Biochemist: The target is a type II toxin-antitoxin system RelE/ParE family toxin from the DPANN group, and the binder is a 65-residue minibinder. Everything we discuss, structures and outcomes alike, is computed by a structure prediction model, and no experiment has checked it.
Target sequence: MIDVVVTFDEDFAGQKYDQLKKDVKNNTSKPDKPTYSQLLDKIDQTILLLKKNPTKGNLIPRMYLNKKTFDMYQTNKIFRIELIGYWRLLYTIIGHPDHKEVMVLDFMDHDKYNKIFNYRKR
Starting binder, the first parent: MRYRKEDGYLIAEMGDYKYIVDIKTLETKVVKIDENGNVSKSYTAKLKDLSPYLQRKIRRALRRL
Would serine in place of Arg60, on the binder's helix, strengthen how the binder grips the target?

Structural biologist: No, it is predicted to weaken the grip severely. Arg60 only grazes the target's Gln74, and with serine the model finds no placement it trusts, so there are no new contacts to compare. Losing so slight a touch doesn't explain so large a drop. The starting design remains the parent.

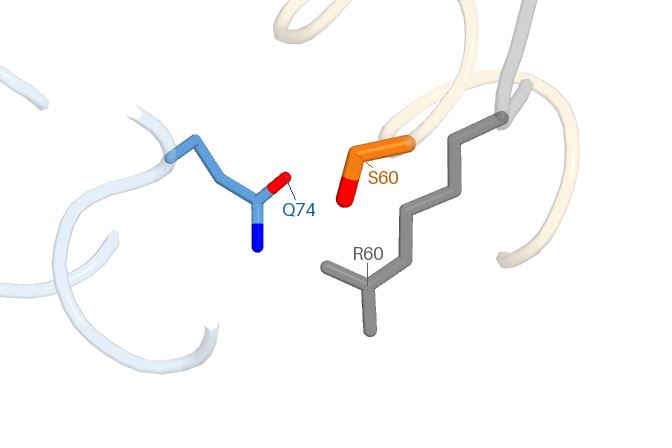
Serine in place of Arg60, with the old side chain in gray, the new one in orange and the target's Gln74 in blue. The close-ups each come from a single predicted structure, whose polar contacts are dashed; only those that persist from model to model count as bonds in the text.

Biochemist: Next, three mutations together: glutamate in place of Met1, tryptophan in place of Val30 and asparagine in place of Tyr43. Does this variant retain less affinity for the target than the parent?

Structural biologist: Yes, it is predicted to retain far less. In the parent, Met1 sits in a loop with a marginal touch on the target's Asp11, and Val30, on strand 4, just reaches His96. Tyr43, on strand 5, does more: it hydrogen-bonds to the target's His96 and lies against His96 and Pro97. The variant has no reliable pose, and with three changes at once the blame can't be assigned. The parent stands.

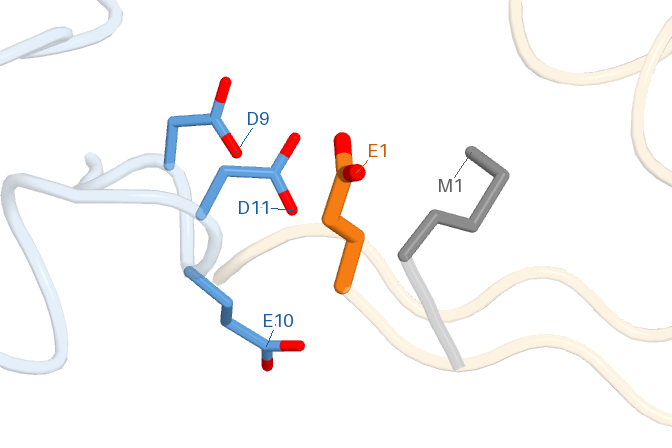
Glutamate in place of Met1, with the variant laid onto the earlier design's pose, near the target's Asp9, Glu10 and Asp11.

Biochemist: Which direction does the affinity for the target move with asparagine in place of Lys57, on the helix?

Structural biologist: Downward, and steeply, in the prediction. Lys57 forms salt bridges with the target's Asp9 and Asp11 and rests on Gln74. The asparagine variant gives no dependable pose. A likely reason is charge: asparagine is neutral, so it can't pair with those two acids as lysine does. The parent is unchanged.

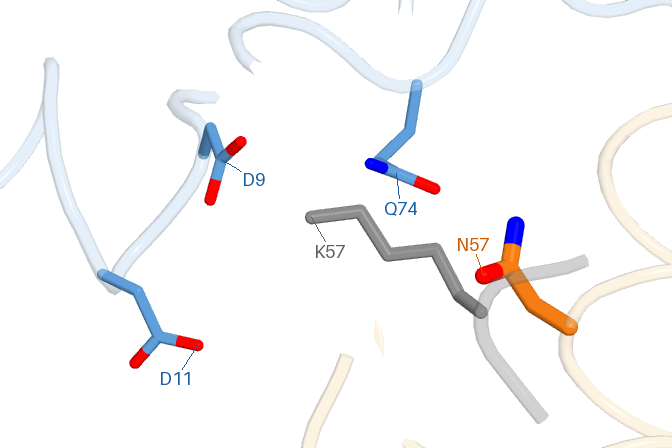
Asparagine in place of Lys57, with the target's Asp9, Asp11 and Gln74.

Biochemist: I wonder if you could help me understand the effect of glutamate in place of Lys18, on strand 3, on how well the binder recognises the target.

Structural biologist: Recognition suffers badly, according to the model. Yet Lys18 has no lasting contact with the target in the parent, and the variant's pose is too uncertain to read. The mutation reverses a charge, but the contacts don't show why that should cost so much. The parent stays.

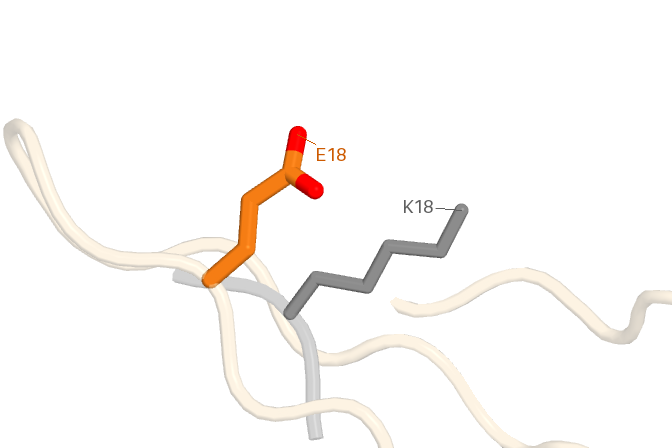
Glutamate in place of Lys18, with no target residue close enough to be drawn.

Biochemist: Weaker or stronger: the binder with asparagine in place of Asp7, leucine in place of Lys32 and phenylalanine in place of Tyr53?

Structural biologist: Stronger, by a plain margin, in the prediction. Residue 7 is in a loop and has no steady contact before or after. On strand 4, Leu32 keeps lysine's place against the target's Val5. On the helix, Phe53 gives up tyrosine's hydrogen bond to the target's Asp9 but still covers Gln74, Thr75 and Ile94, and it trades Leu105 for Met103. Two of the changes put greasier side chains against a largely greasy patch, which may help, though the round can't say which mutation earns the gain. All three carry forward in the new parent.

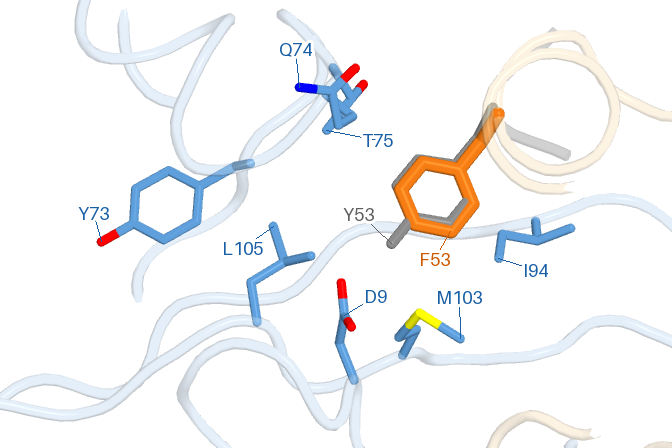
Phenylalanine in place of Tyr53, with target residues including Asp9, Gln74, Thr75, Ile94, Met103 and Leu105.

Biochemist: On that new parent, would phenylalanine in place of Tyr43 strengthen how the binder grips the target?

Structural biologist: No, the grip is predicted to weaken greatly. Tyr43 hydrogen-bonds to the target's His96 and packs against His96 and Pro97. Phenylalanine keeps the ring and drops only the hydroxyl, yet no trustworthy pose results. That suggests the hydroxyl's hydrogen bond matters here. Tyr43 stays in the parent.

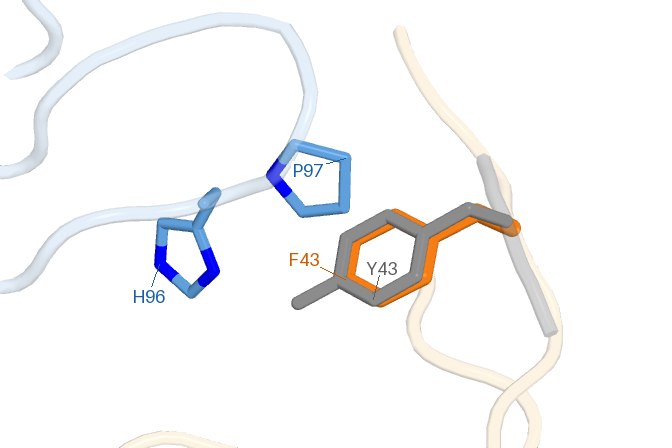
Phenylalanine in place of Tyr43, with the target's His96 and Pro97.

Biochemist: Does the variant with histidine in place of Arg2, on strand 1, retain less affinity for the target than the parent?

Structural biologist: No, it is predicted to retain about the same. Arg2 has no steady partner on the target in this parent, and His2 makes only a glancing contact with the target's Glu10. Little is lost and little gained, which fits the flat result. The mutation isn't carried forward.

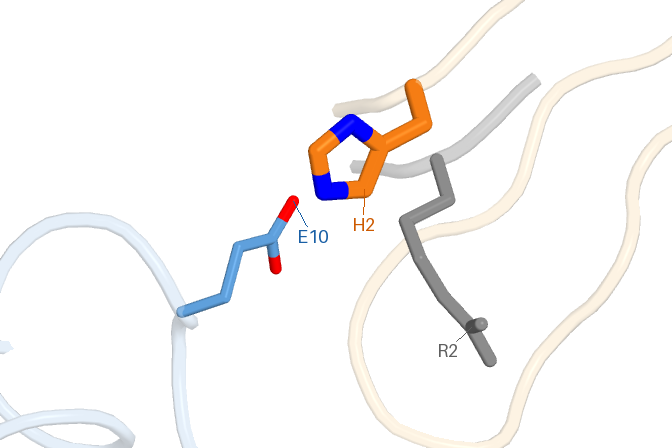
Histidine in place of Arg2, with the target's Glu10.

Biochemist: Which direction does the affinity for the target move with glutamate in place of Lys41, on strand 5?

Structural biologist: Sharply downward, by prediction. Lys41 pairs with the target's Asp3 in a salt bridge and packs on His99. Glu41 holds on to neither, and the whole binder is modelled in a different pose. Glutamate carries the same negative charge as Asp3, so repulsion is a reasonable inference. The parent keeps Lys41.

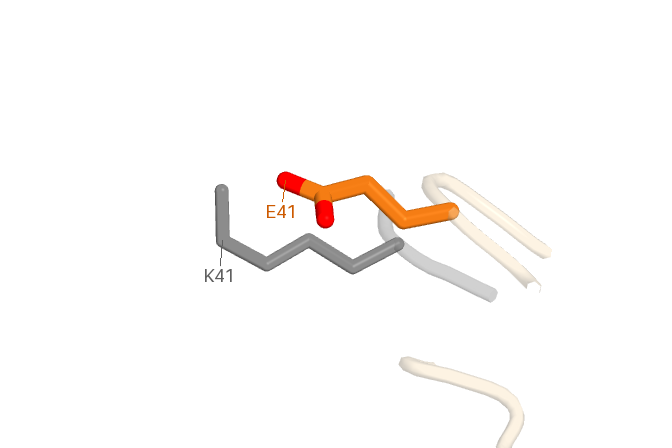
Glutamate in place of Lys41, with the old binder laid onto the new pose and no target residue close enough to be drawn.

Biochemist: I wonder if you could help me understand the effect of arginine in place of Lys41, phenylalanine in place of Tyr43 and tyrosine in place of Arg60, all together, on how well the binder recognises the target.

Structural biologist: Recognition suffers heavily in the prediction, and no reliable pose emerges. The parent's Lys41 contacts with Asp3 and His99, its Tyr43 contacts with His96 and Pro97, and Arg60's faint touch on Gln74 are all in question. Phenylalanine at 43 is already predicted to be very costly alone, so it could account for the drop. That leaves arginine at 41 and tyrosine at 60 unjudged. The parent holds.

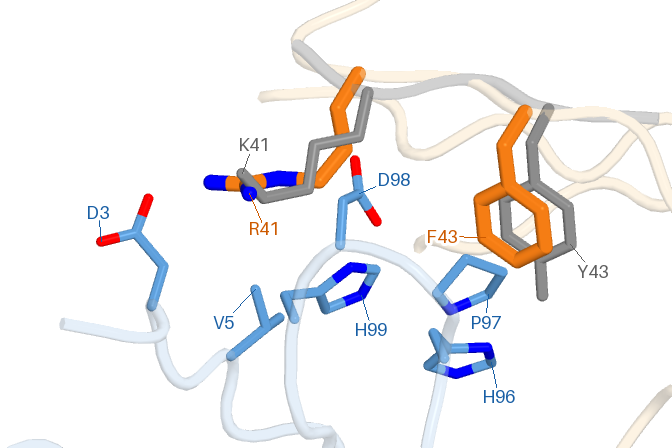
Arginine in place of Lys41 and phenylalanine in place of Tyr43, with the target's Asp3, Val5, His96, Pro97, Asp98 and His99.

Biochemist: Weaker or stronger: the binder with glutamate in place of Asp16, proline in place of Lys41 and lysine in place of Arg60?

Structural biologist: Much weaker, the model predicts. In its loop, Asp16 just meets the target's Thr7, and Glu16 adds only a light touch on Val6. Pro41 loses both the salt bridge to Asp3 and the packing on His99, while Lys60 loses the slight contact with Gln74. Proline has no charge to offer Asp3 and fits poorly in a strand, so it is a plausible culprit, but the three mutations aren't separated. The parent is kept.

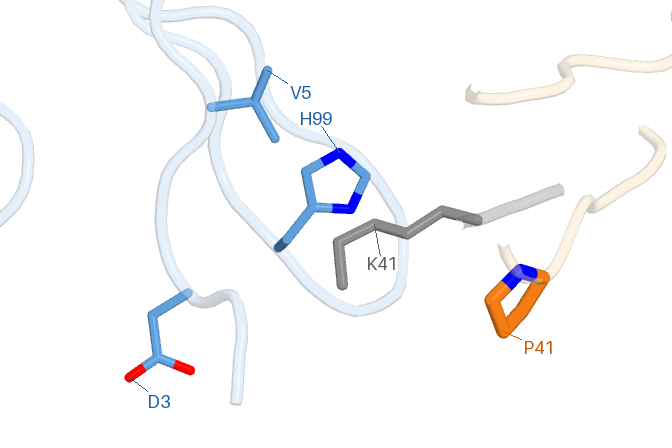
Proline in place of Lys41, with the target's Asp3, Val5 and His99.

Biochemist: Would tryptophan in place of Tyr43 strengthen how the binder grips the target?

Structural biologist: No, it is predicted to weaken the grip by a wide margin. Trp43 still covers the target's His96 and Pro97 and adds His99, but tyrosine's hydrogen bond to His96 is gone. Elsewhere, Lys41 gains a salt bridge with the target's Asp98, and Phe53 reaches Leu105. Those gains don't rescue it, so a larger ring seems no substitute for tyrosine's hydroxyl. Tyr43 remains.

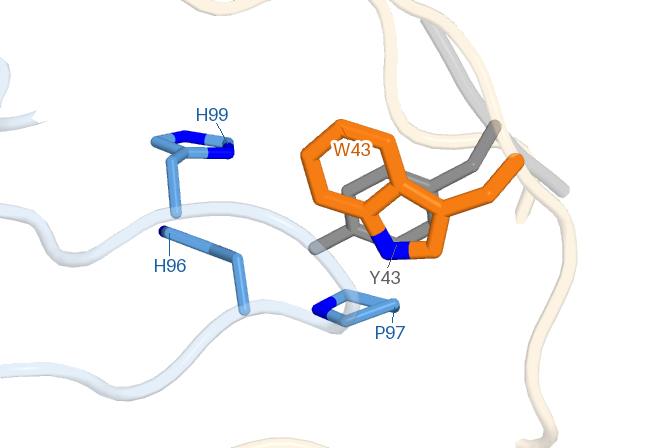
Tryptophan in place of Tyr43, with the target's His96, Pro97 and His99.

Biochemist: Does the variant with leucine in place of Lys41 retain less affinity for the target than the parent?

Structural biologist: No, its predicted affinity is about the same. Leu41 gives up the salt bridge with the target's Asp3 but keeps the packing on His99. The inference is that this salt bridge is not essential, provided a sizeable side chain still covers His99. With no gain, the parent keeps lysine.

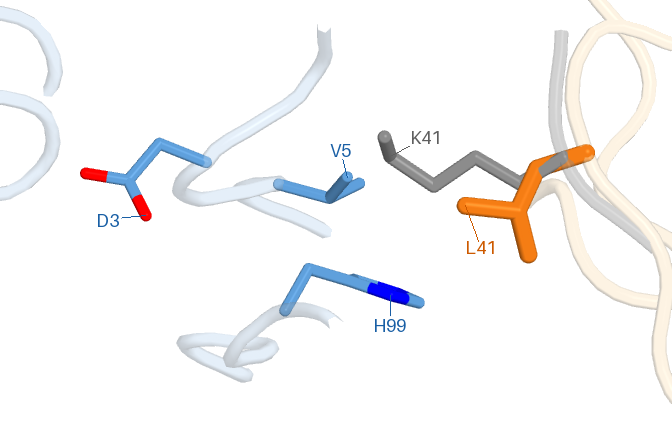
Leucine in place of Lys41, with the target's Asp3, Val5 and His99.

Biochemist: Which direction does the affinity for the target move with leucine in place of Met14, on strand 2?

Structural biologist: Upward, plainly, in the prediction. Leu14 packs on the target's Met103 just as methionine did. Around it, Lys41 now also packs on the target's Val5, while Lys57 loses its salt bridge with Asp9. With one contact gained and another lost, the contacts don't really explain the improvement. Leu14 joins the parent.

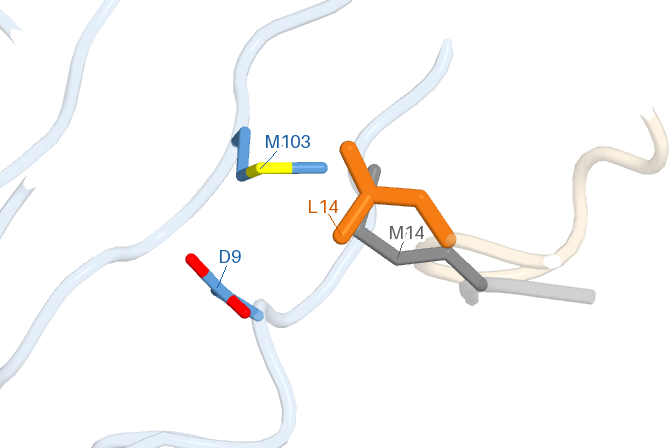
Leucine in place of Met14, with the target's Asp9 and Met103.

Biochemist: I wonder if you could help me understand the effect of asparagine in place of Lys41, in this updated parent, on how well the binder recognises the target.

Structural biologist: Recognition suffers, plainly but not drastically, in the model. Lys41 has its salt bridge with the target's Asp3 and packs on Val5 and His99. Asn41 swaps all of that for one hydrogen bond to Asp98, even as Lys57 regains its salt bridge with Asp9. Asparagine is probably too short to cover what lysine covers. The parent keeps Lys41.

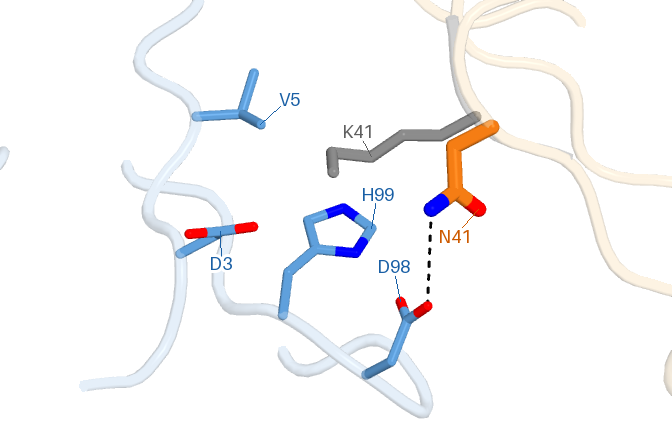
Asparagine in place of Lys41, with the target's Asp3, Val5, Asp98 and His99.

Biochemist: Weaker or stronger: the binder with glutamate in place of Leu32, on strand 4?

Structural biologist: Far weaker, by prediction. Leu32 packs on the target's Val5; Glu32 has no steady contact, and the binder is modelled in a different pose. A charged side chain is a poor match for greasy valine, which is the likely reason. Leu32 stays.

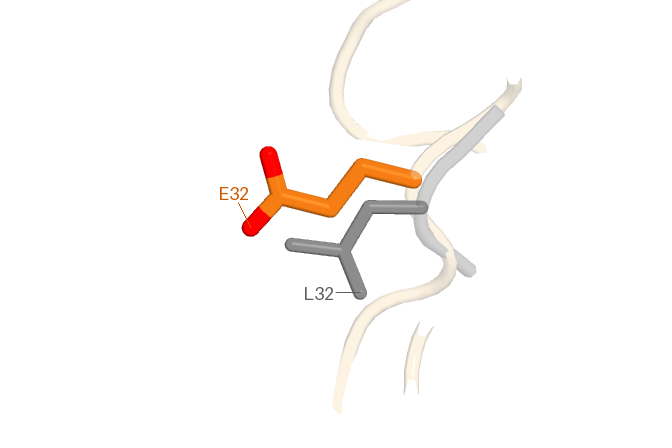
Glutamate in place of Leu32, with the old binder laid onto the new pose and no target residue close enough to be drawn.

Biochemist: Would lysine in place of Tyr43, glutamate in place of Phe53 and tryptophan in place of Leu54, combined, strengthen how the binder grips the target?

Structural biologist: No, the grip is predicted to weaken drastically, with no pose worth reading. At stake are Tyr43's contacts with the target's His96 and Pro97, Phe53's with Gln74, Thr75, Ile94 and Met103, and Leu54's with Ile94. Putting a charge at 53 against Ile94 and Met103 looks unfavourable, but the round can't apportion the loss. The parent is untouched.

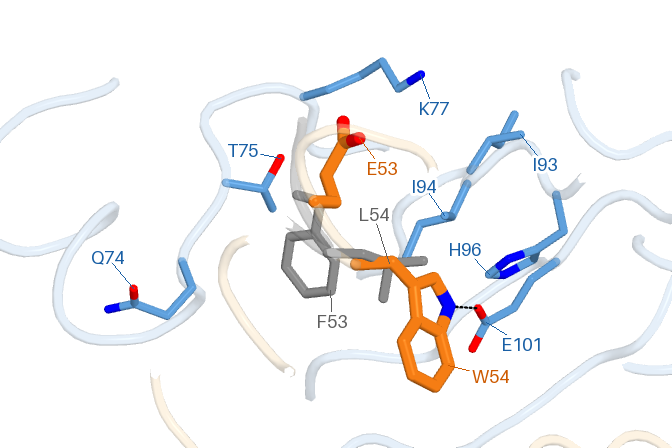
Glutamate in place of Phe53 and tryptophan in place of Leu54, with target residues including Gln74, Thr75, Ile93, Ile94 and His96.

Biochemist: Does the variant with aspartate in place of Ser51, in the loop before the helix, retain less affinity for the target than the parent?

Structural biologist: No, it is predicted to hold plainly more. Ser51 merely skims the target's Ile94 and Gly95. Asp51 packs on Ile94, and its side chain hydrogen-bonds to the backbone of Gly95. That added hydrogen bond is the likely source of the gain. Asp51 carries forward.

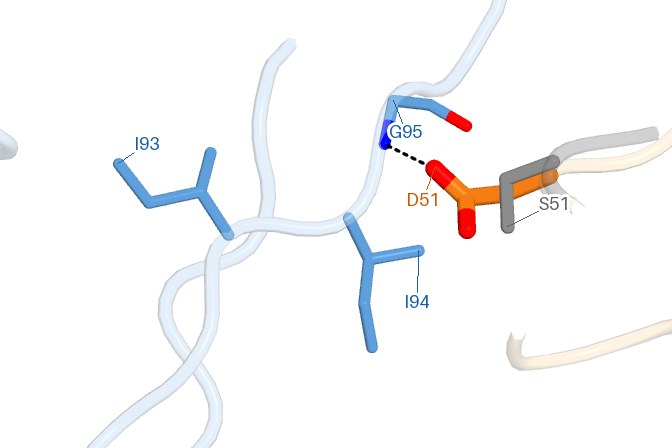
Aspartate in place of Ser51, with the target's Ile93, Ile94 and Gly95.

Biochemist: Which direction does the affinity for the target move with asparagine in place of Tyr43?

Structural biologist: Downward, by a plain step, in the prediction. Asn43 still packs on the target's Pro97 but loses both the hydrogen bond and the packing on His96. A new hydrogen bond from Met1's backbone to the target's Glu10 doesn't make up for it. Asparagine is polar but small and has no ring, so it can't replace tyrosine fully. The parent keeps Tyr43.

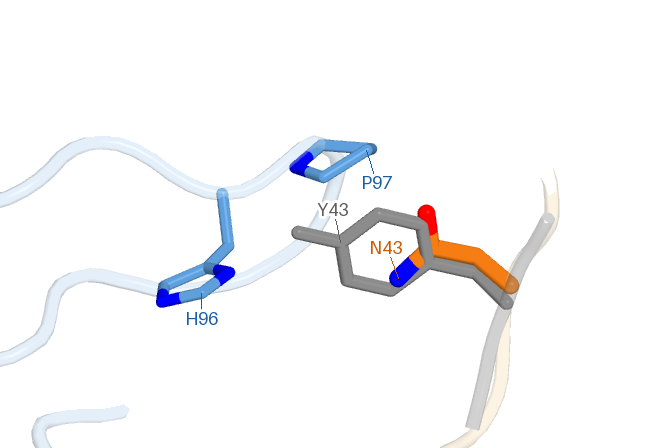
Asparagine in place of Tyr43, with the target's His96 and Pro97.

Biochemist: So which design is the best overall, and what does it carry?

Structural biologist: It is the parent with Asp51, predicted to bind far more strongly than the starting design. It carries Asn7, Leu14, Leu32, Asp51 and Phe53. Its modelled interface is confident, and Arg2 now forms a salt bridge with the target's Glu10.
Final binder: MRYRKENGYLIAELGDYKYIVDIKTLETKVVLIDENGNVSKSYTAKLKDLDPFLQRKIRRALRRL

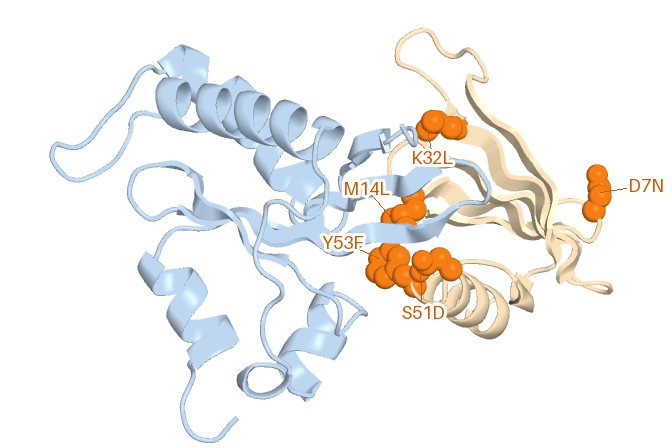
The whole final complex, with the target in pale blue, the binder in pale orange and the side chains that differ from the start as orange spheres.

Biochemist: What, then, does this target want from a binder?

Structural biologist: The predictions favor tyrosine at 43, where ring and hydroxyl together meet the target's His96 and Pro97; phenylalanine, tryptophan and asparagine each lose ground alone. At 41 they favor a side chain long enough to cover His99. Lysine and leucine do about equally well, asparagine is worse, and glutamate, facing Asp3, is much worse. Proline there also looks risky, though it was only tried in company.

At 32, leucine suits the target's Val5 and glutamate should be avoided. Leucine at 14 is favored over methionine against Met103. Phenylalanine at 53 sits well over Ile94 and Met103, but its own share of the gain is unproven, as is that of Asn7.

Biochemist: And the polar positions?

Structural biologist: Keep a positive charge at 57 for the target's Asp9 and Asp11, and an aspartate at 51 for the backbone of Gly95. Leave Lys18 and Arg60 alone too: glutamate at 18 and serine at 60 are each predicted to be very costly, for reasons the contacts don't reveal. Position 2 tolerates histidine. The general lesson is to match greasy with greasy, set positive charge against the target's acids, and not to assume that a residue with few contacts is free to change.